A binder for this site on the PF08922 domain protein from Leptospira has to cover an uneven, partly greasy surface. Phenylalanines lie on the target's strands, tryptophans and a methionine project from its loops, and among them are charged side chains and backbone groups that need water or a hydrogen-bonding partner. The problem is to bury the nonpolar parts without stranding the polar ones.

Target sequence: MNSITIQFQATVWIYPGKGGWHFLTLPIKTSKEVRTILDKMPRSWGMVPVIAQIGVTNWNTSIFPEKNSIKYVLPLKADIRKKEKITVNQKIRVSITIQF

Starting design, an 86-residue minibinder: NNESKADVAGLEPEEIFARARDRAKKFAKKNGLKPSEKDLTFYMPPPGAEPKPGGPFTASVKIKDKKLSKALQKLLDDLLKFLLSN

A model of the two together, with the target as the first chain:
Amino acid sequence: MNSITIQFQATVWIYPGKGGWHFLTLPIKTSKEVRTILDKMPRSWGMVPVIAQIGVTNWNTSIFPEKNSIKYVLPLKADIRKKEKITVNQKIRVSITIQF
Amino acid sequence: NNESKADVAGLEPEEIFARARDRAKKFAKKNGLKPSEKDLTFYMPPPGAEPKPGGPFTASVKIKDKKLSKALQKLLDDLLKFLLSN
């Protein structure tokens, strides 16, 4: 089993729509690190599974490429936001772990 | 109640993508597609993008067989539109 953990900071943003969806955009440096890891992996089915951690909370989720960009996006589901008291425009320290 | 309005969401992004991935896996199995020849990516818009019908998510399908690729692309586009319309 191989894994790599990457840490970053990002500011919470909301997609304007009915869903109230909150996201983090991985910085360029972090996004490039993810792409290097993915080049060493077999072709995958559309999304990059990760274990995310904010504060003391860990959860299984995925990161997704941003359209027309090298950056990745991490969704912040509602129960995680409630547990860690996360709100829009907050700058957050995040760890993601990719297993390959 | 601004917080309640922002958090009164239907499906979370993870559930939407899980359903789309599962449907693509079923399509691949039914059509004998091999994983090494498939390229399926889900894209998110950048911050500040305007909302659009069908929501923020798009699928990009690159399968060697052009007919199967087009069929899967349409299937996923329709599914995402359906899931995000409610």

Nothing here comes from a binding experiment: the structures and the effects of mutations are all computed predictions. Each mutant is made from the baseline, meaning the best design so far, and compared with it.

## Mutant 1: position 55

The first mutation puts phenylalanine in place of Gly55, a binder loop residue that only grazes the target's Tyr15. It is predicted to be damaging. The new ring finds no lasting contact with the target. Glycine permits backbone shapes that other residues resist, so the loop may be paying for a side chain that gives nothing back.

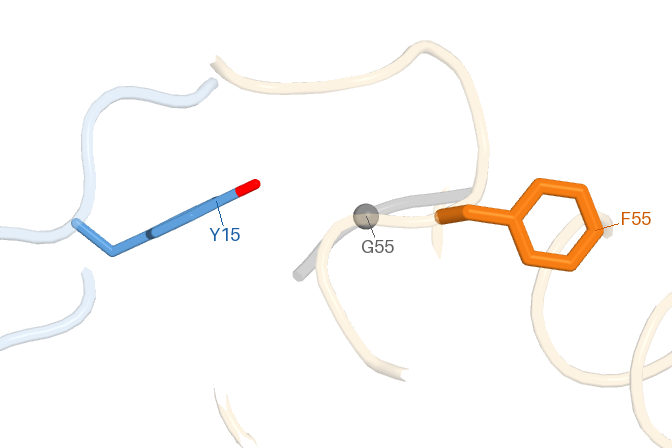
Phenylalanine (orange) in place of the binder's Gly55 (gray), with the target's Tyr15 in blue. Dashes in these pictures mark polar contacts in a single prediction; the text goes by what most predictions agree on, which may be fewer bonds.

## Mutant 2: position 21

On the binder's second helix, Arg21 lies against the target's Trp45 and Met47. Tyrosine in place of Arg21 is predicted to be tolerated, with no clear change, so the baseline stands. The tyrosine keeps Trp45 but loses Met47. Elsewhere, binder Glu37 gains a backbone hydrogen bond with target Ser44, and binder Thr41 meets target Gly46. These gains may offset the loss.

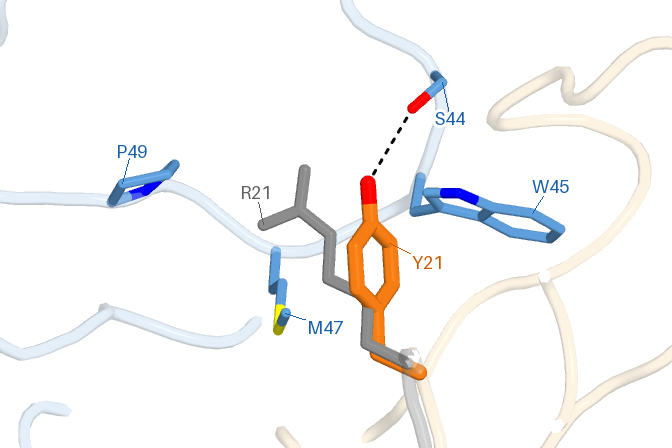
Tyrosine in place of Arg21, with the target's Ser44, Trp45, Met47 and Pro49.

## Mutant 3: position 42

Tyrosine in place of Phe42 adds a hydroxyl to a ring on the binder's first strand that lightly brushes the target's Gly46, Met47 and Pro65. The predicted effect is damaging. The tyrosine rests against target Trp45, so a new contact need not mean a better design. One possible cost is placing a polar group in largely nonpolar surroundings.

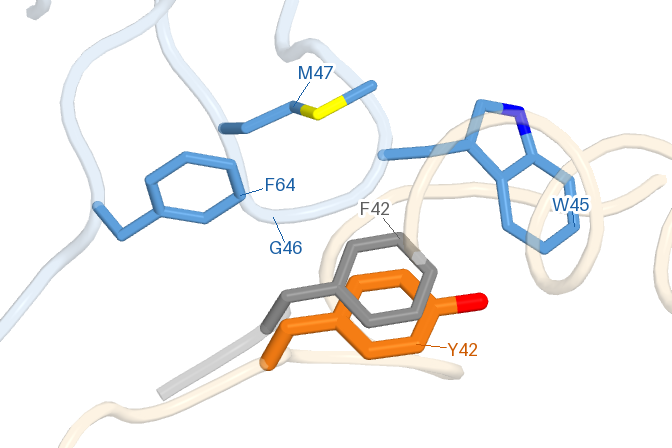
Tyrosine in place of Phe42, with the target's Trp45, Gly46, Met47 and Phe64.

## Mutant 4: position 14

Glu14, in the binder's second helix, touches the target's Thr61 and hydrogen-bonds to it. With tyrosine in place of Glu14, the prediction hardly moves: the mutation is tolerated but not kept. The ring contacts target Met47, Thr61 and Ser62 without that hydrogen bond. The backbone of binder Pro35 also gains a hydrogen bond to target Trp45, and binder Met44 reaches target Pro75. The added contacts seem to compensate for the lost polar one.

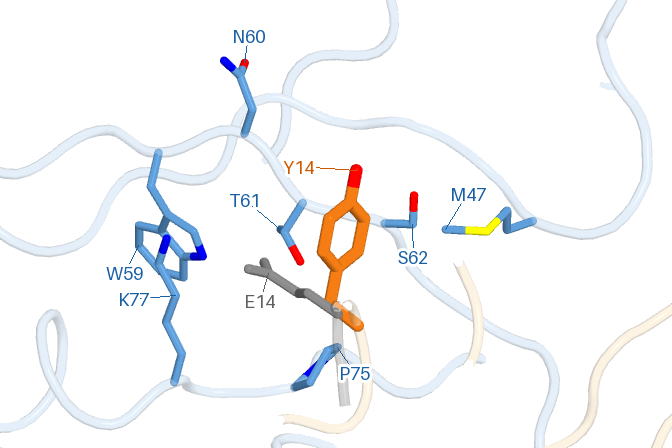
Tyrosine in place of Glu14, with target residues including Met47, Thr61 and Ser62.

## Mutant 5: position 11

Proline in place of Leu11 alters a binder loop residue whose backbone hydrogen-bonds to the target's Trp21. This is predicted to be tolerated, though without a gain to carry forward. The hydrogen bond survives. Proline has no backbone NH to donate, so the bond presumably uses the carbonyl oxygen, which either residue can supply.

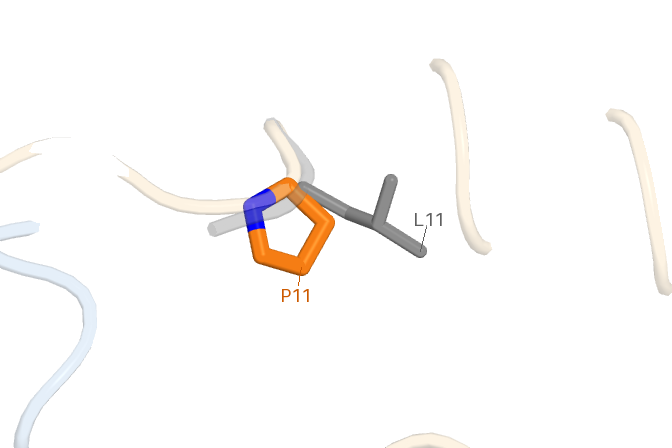
Proline in place of Leu11, with no target residue near enough to be drawn.

## Mutant 6: position 24

The small Ala24 of the binder's second helix sits against the target's Trp45. Leucine in place of Ala24 comes out as damaging in the prediction. Although larger, the leucine holds no consistent contact with the target. Its branched side chain may fit poorly where a methyl group lets the tryptophan come close to the helix.

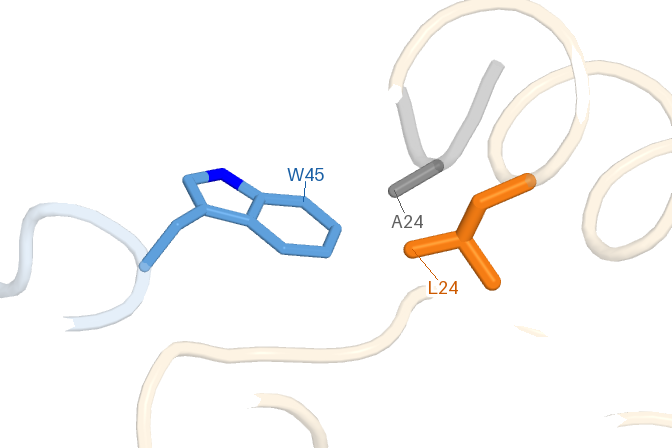
Leucine in place of Ala24, with the target's Trp45.

## Mutant 7: position 44

Met44, on the binder's first strand, has two jobs: its side chain nestles against the target's Phe23, Phe64 and Val73, and its backbone hydrogen-bonds with those of target Pro65 and Lys67. Valine in place of Met44 is predicted to be tolerated, about level with the baseline, which keeps methionine. All those contacts persist, suggesting that a shorter nonpolar side chain can serve this patch.

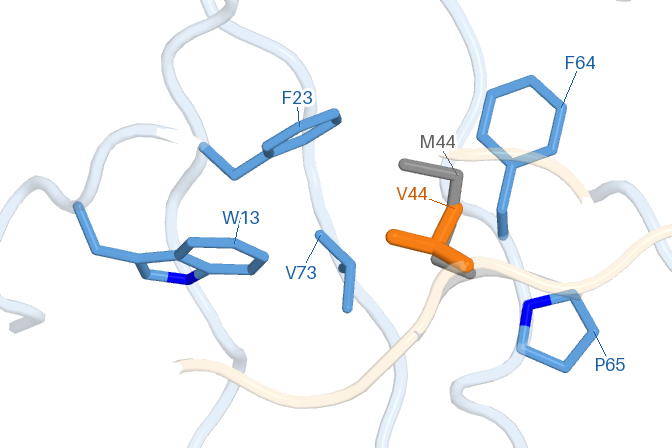
Valine in place of Met44, with the target's Trp13, Phe23, Phe64, Pro65 and Val73.

## Mutant 8: position 40

This mutant has histidine in place of Leu40, a residue of the same binder strand that leans on the target's Trp45. The mutation is predicted to be severely damaging. Histidine makes only glancing contact with target Trp45 and Gly46. A flat, polar ring is probably a poor substitute for leucine's hydrocarbon here, being costlier to remove from water and differently shaped.

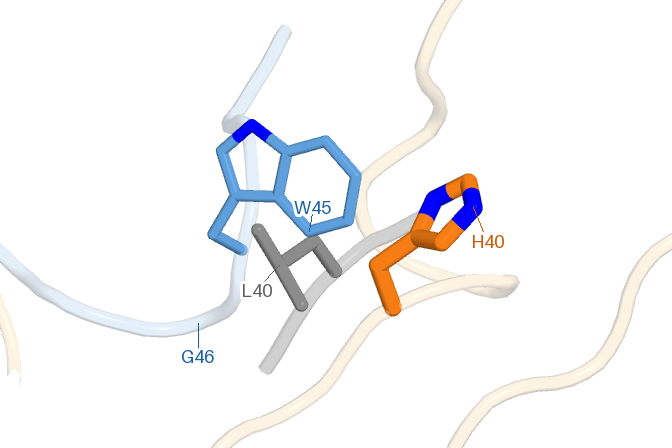
Histidine in place of Leu40, with the target's Trp45 and Gly46.

## Mutant 9: position 42

Isoleucine in place of Phe42 removes the binder ring that skims the target's Gly46, Met47 and Pro65. The prediction marks it as damaging. Isoleucine only brushes target Phe64 and Pro65, and binder Phe57 loses contact with target Phe23. Since both tyrosine and isoleucine do worse, this position may need phenylalanine's shape as well as its nonpolar character, although its light contacts give little sign of that.

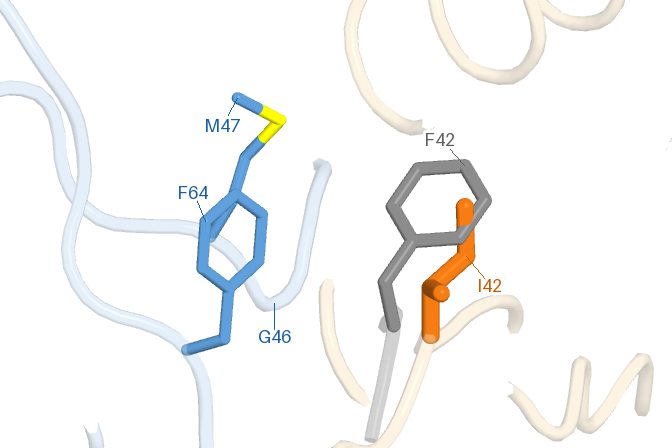
Isoleucine in place of Phe42, with the target's Gly46, Met47 and Phe64.

## Mutant 10: position 24

Phenylalanine in place of Ala24 puts a large ring where the binder's methyl group meets the target's Trp45. It is predicted to be tolerated, with no real change, and alanine stays. Like leucine, the ring has no stable target contact. Binder Thr41 gains contact with target Gly46, while binder Phe57 leaves target Phe23. Neither size nor the loss of Trp45 alone can therefore account for leucine's result, and the contacts leave the difference unexplained.

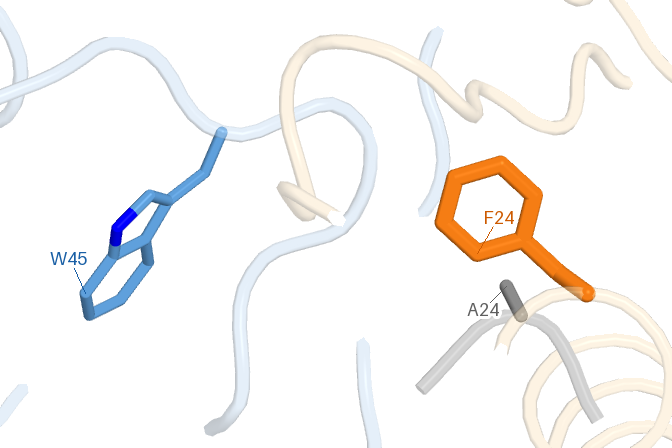
Phenylalanine in place of Ala24, with the target's Trp45.

## Mutant 11: position 44

Next comes phenylalanine in place of Met44, the binder side chain that spans the target's Phe23, Phe64 and Val73. A damaging effect is predicted. The backbone hydrogen bonds remain, as do the contacts with Phe23 and Val73, but Phe64 is lost. Methionine and valine both reach all three, which suggests that a rigid ring fits this patch less well than an aliphatic side chain.

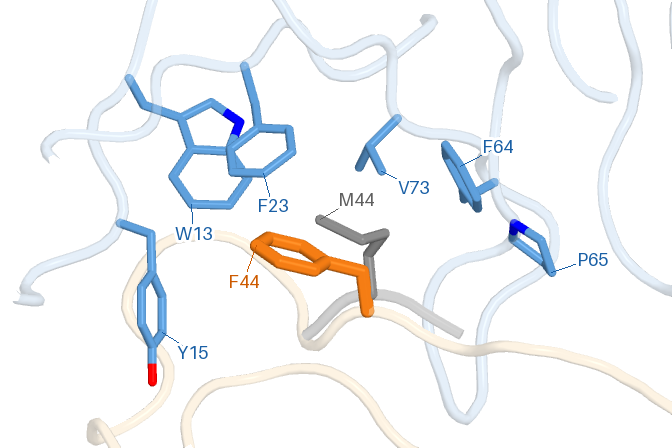
Phenylalanine in place of Met44, with target residues including Phe23, Phe64 and Val73.

## Mutant 12: position 55

Methionine in place of Gly55 adds a flexible side chain where the binder loop just reaches the target's Tyr15. It is predicted to be damaging. Methionine, like phenylalanine, finds no steady partner on the target. That two such different side chains both do worse points to a need for glycine's small size or backbone freedom.

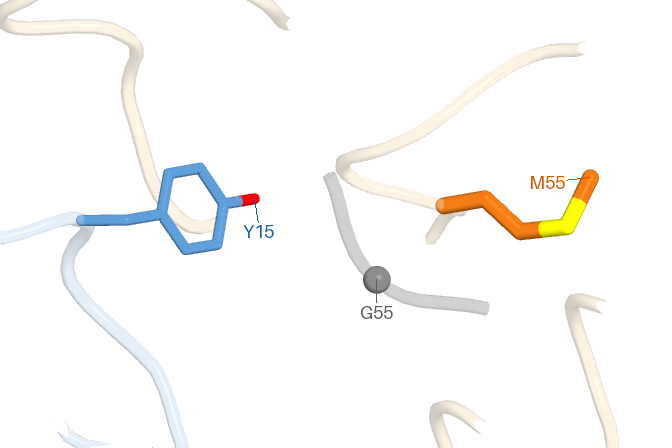
Methionine in place of Gly55, with the target's Tyr15.

## Mutant 13: position 8

Val8, in the binder's first helix, has no regular contact with the target. Phenylalanine in place of Val8 is tolerated in the prediction, making little difference, and is not retained. The ring reaches target Gly19, but this contact at the edge of the site probably buries too little surface to matter.

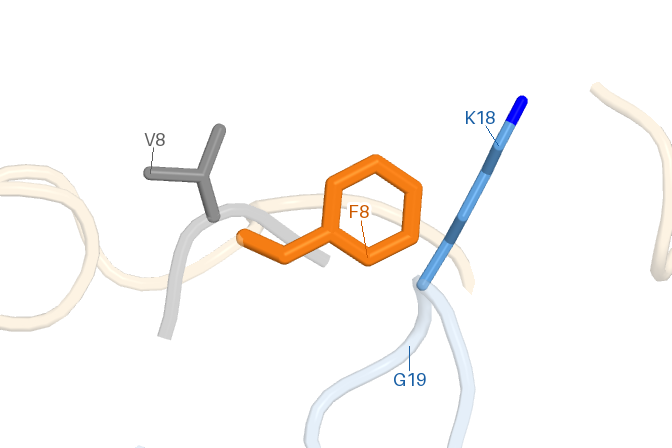
Phenylalanine in place of Val8, with the target's Lys18 and Gly19.

## Mutant 14: position 57

Leucine in place of Phe57 changes a binder loop residue that rests on the target's Trp21 and Phe23. The mutation is predicted to be strongly advantageous, and this mutant becomes the baseline. Leucine keeps Trp21 and gives up Phe23, while binder Ala18 gains contact with target Met47 and binder Met44 with target Pro75. The smaller side chain may let the rest of the binder settle more closely. Losing Phe23 is unlikely to be enough in itself, since mutants 9 and 10 lose it without benefit.

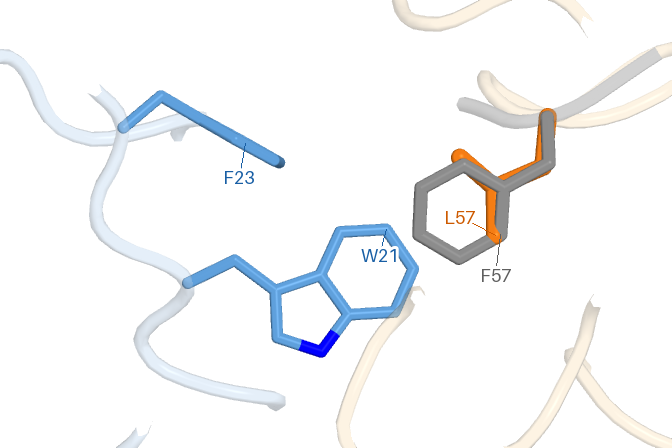
Leucine in place of Phe57, with the target's Trp21 and Phe23.

## Mutant 15: position 84

With Leu57 carried forward, glutamine in place of Leu84 makes a residue in the binder's third helix polar where it has lain against the target's Trp21. This is predicted to be advantageous and joins the baseline. Glutamine only grazes Trp21, and binder Pro45 loses contact with target Tyr15, so the contacts do not explain the gain. A polar side chain may simply suit a partly exposed spot near the chain's end.

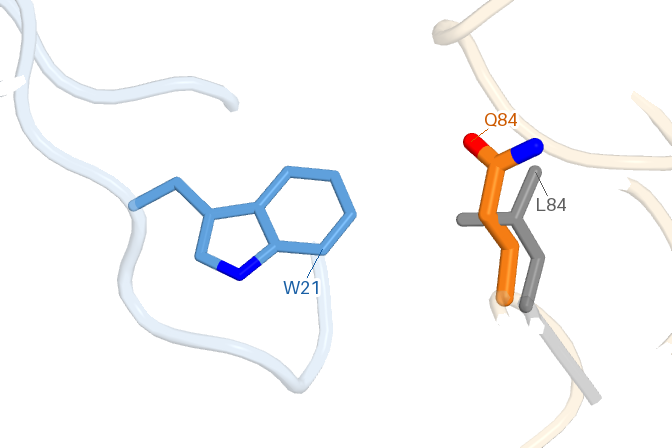
Glutamine in place of Leu84, with the target's Trp21.

## Mutant 16: position 79

Leu79, also in the binder's third helix, makes no sustained contact with the target. On the baseline carrying Leu57 and Gln84, tyrosine in place of Leu79 is predicted to be tolerated, changing too little to be kept. The tyrosine does not engage the target either. Binder Glu37 gains contact with target Arg43 and binder Lys38 loses it with target Trp45, shifts that may roughly cancel.

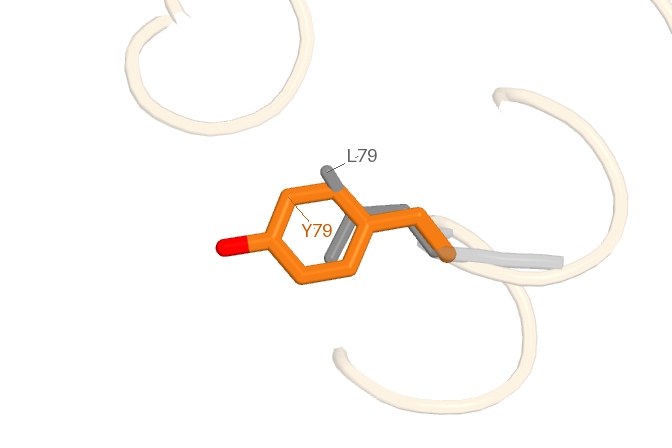
Tyrosine in place of Leu79, with no target residue close enough to appear.

## The resulting design

The best design overall is mutant 15, with leucine in place of Phe57 and glutamine in place of Leu84. It is predicted to be far better than the start, and its interface is modelled with confidence.

Final sequence: NNESKADVAGLEPEEIFARARDRAKKFAKKNGLKPSEKDLTFYMPPPGAEPKPGGPLTASVKIKDKKLSKALQKLLDDLLKFLQSN

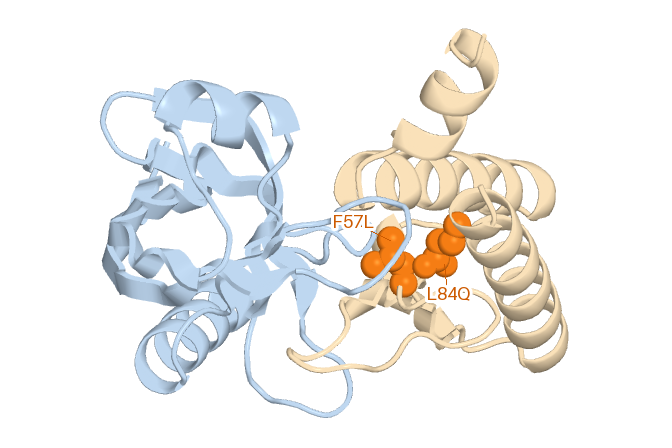
The whole final complex, with the target in pale blue, the binder in pale orange and the binder's changed side chains, Leu57 and Gln84, as orange spheres.

## What this target wants

The predictions favor a binder strand that pairs with the target's backbone while covering its nonpolar side chains. In the final model, binder Leu40 hydrogen-bonds through its backbone with target Gly46, and binder Met44 with target Pro65 and Lys67. The preferred side chains are leucine at 40, against target Trp45; phenylalanine at 42, against target Gly46, Met47 and Phe64; and methionine or valine at 44, against target Phe23, Phe64 and Val73.

Both loop tryptophans are well covered. Target Trp45 also meets the binder's Arg21, Ala24, Lys25, Ala28 and Lys38. Target Trp21 meets the binder's Pro13, Ile16, Pro56 and Leu57 and hydrogen-bonds to its backbone at position 11. Around Trp21, the predictions strongly favor leucine over phenylalanine at 57, and also glutamine over leucine at 84. Polar contacts complete the interface: binder Asp39 forms a salt bridge with target Arg43, binder Glu12 bonds to the backbone of target Ala78, and binder Glu14 to target Thr61 and Ser62, although tyrosine is tolerated at 14.

The predictions argue most strongly against histidine at binder position 40, and also against tyrosine or isoleucine at 42, phenylalanine at 44, leucine at 24 and bulky replacements for Gly55. Overall they favor nonpolar side chains of fitting shape over added bulk, since no mutation that introduces an aromatic residue improves on its baseline.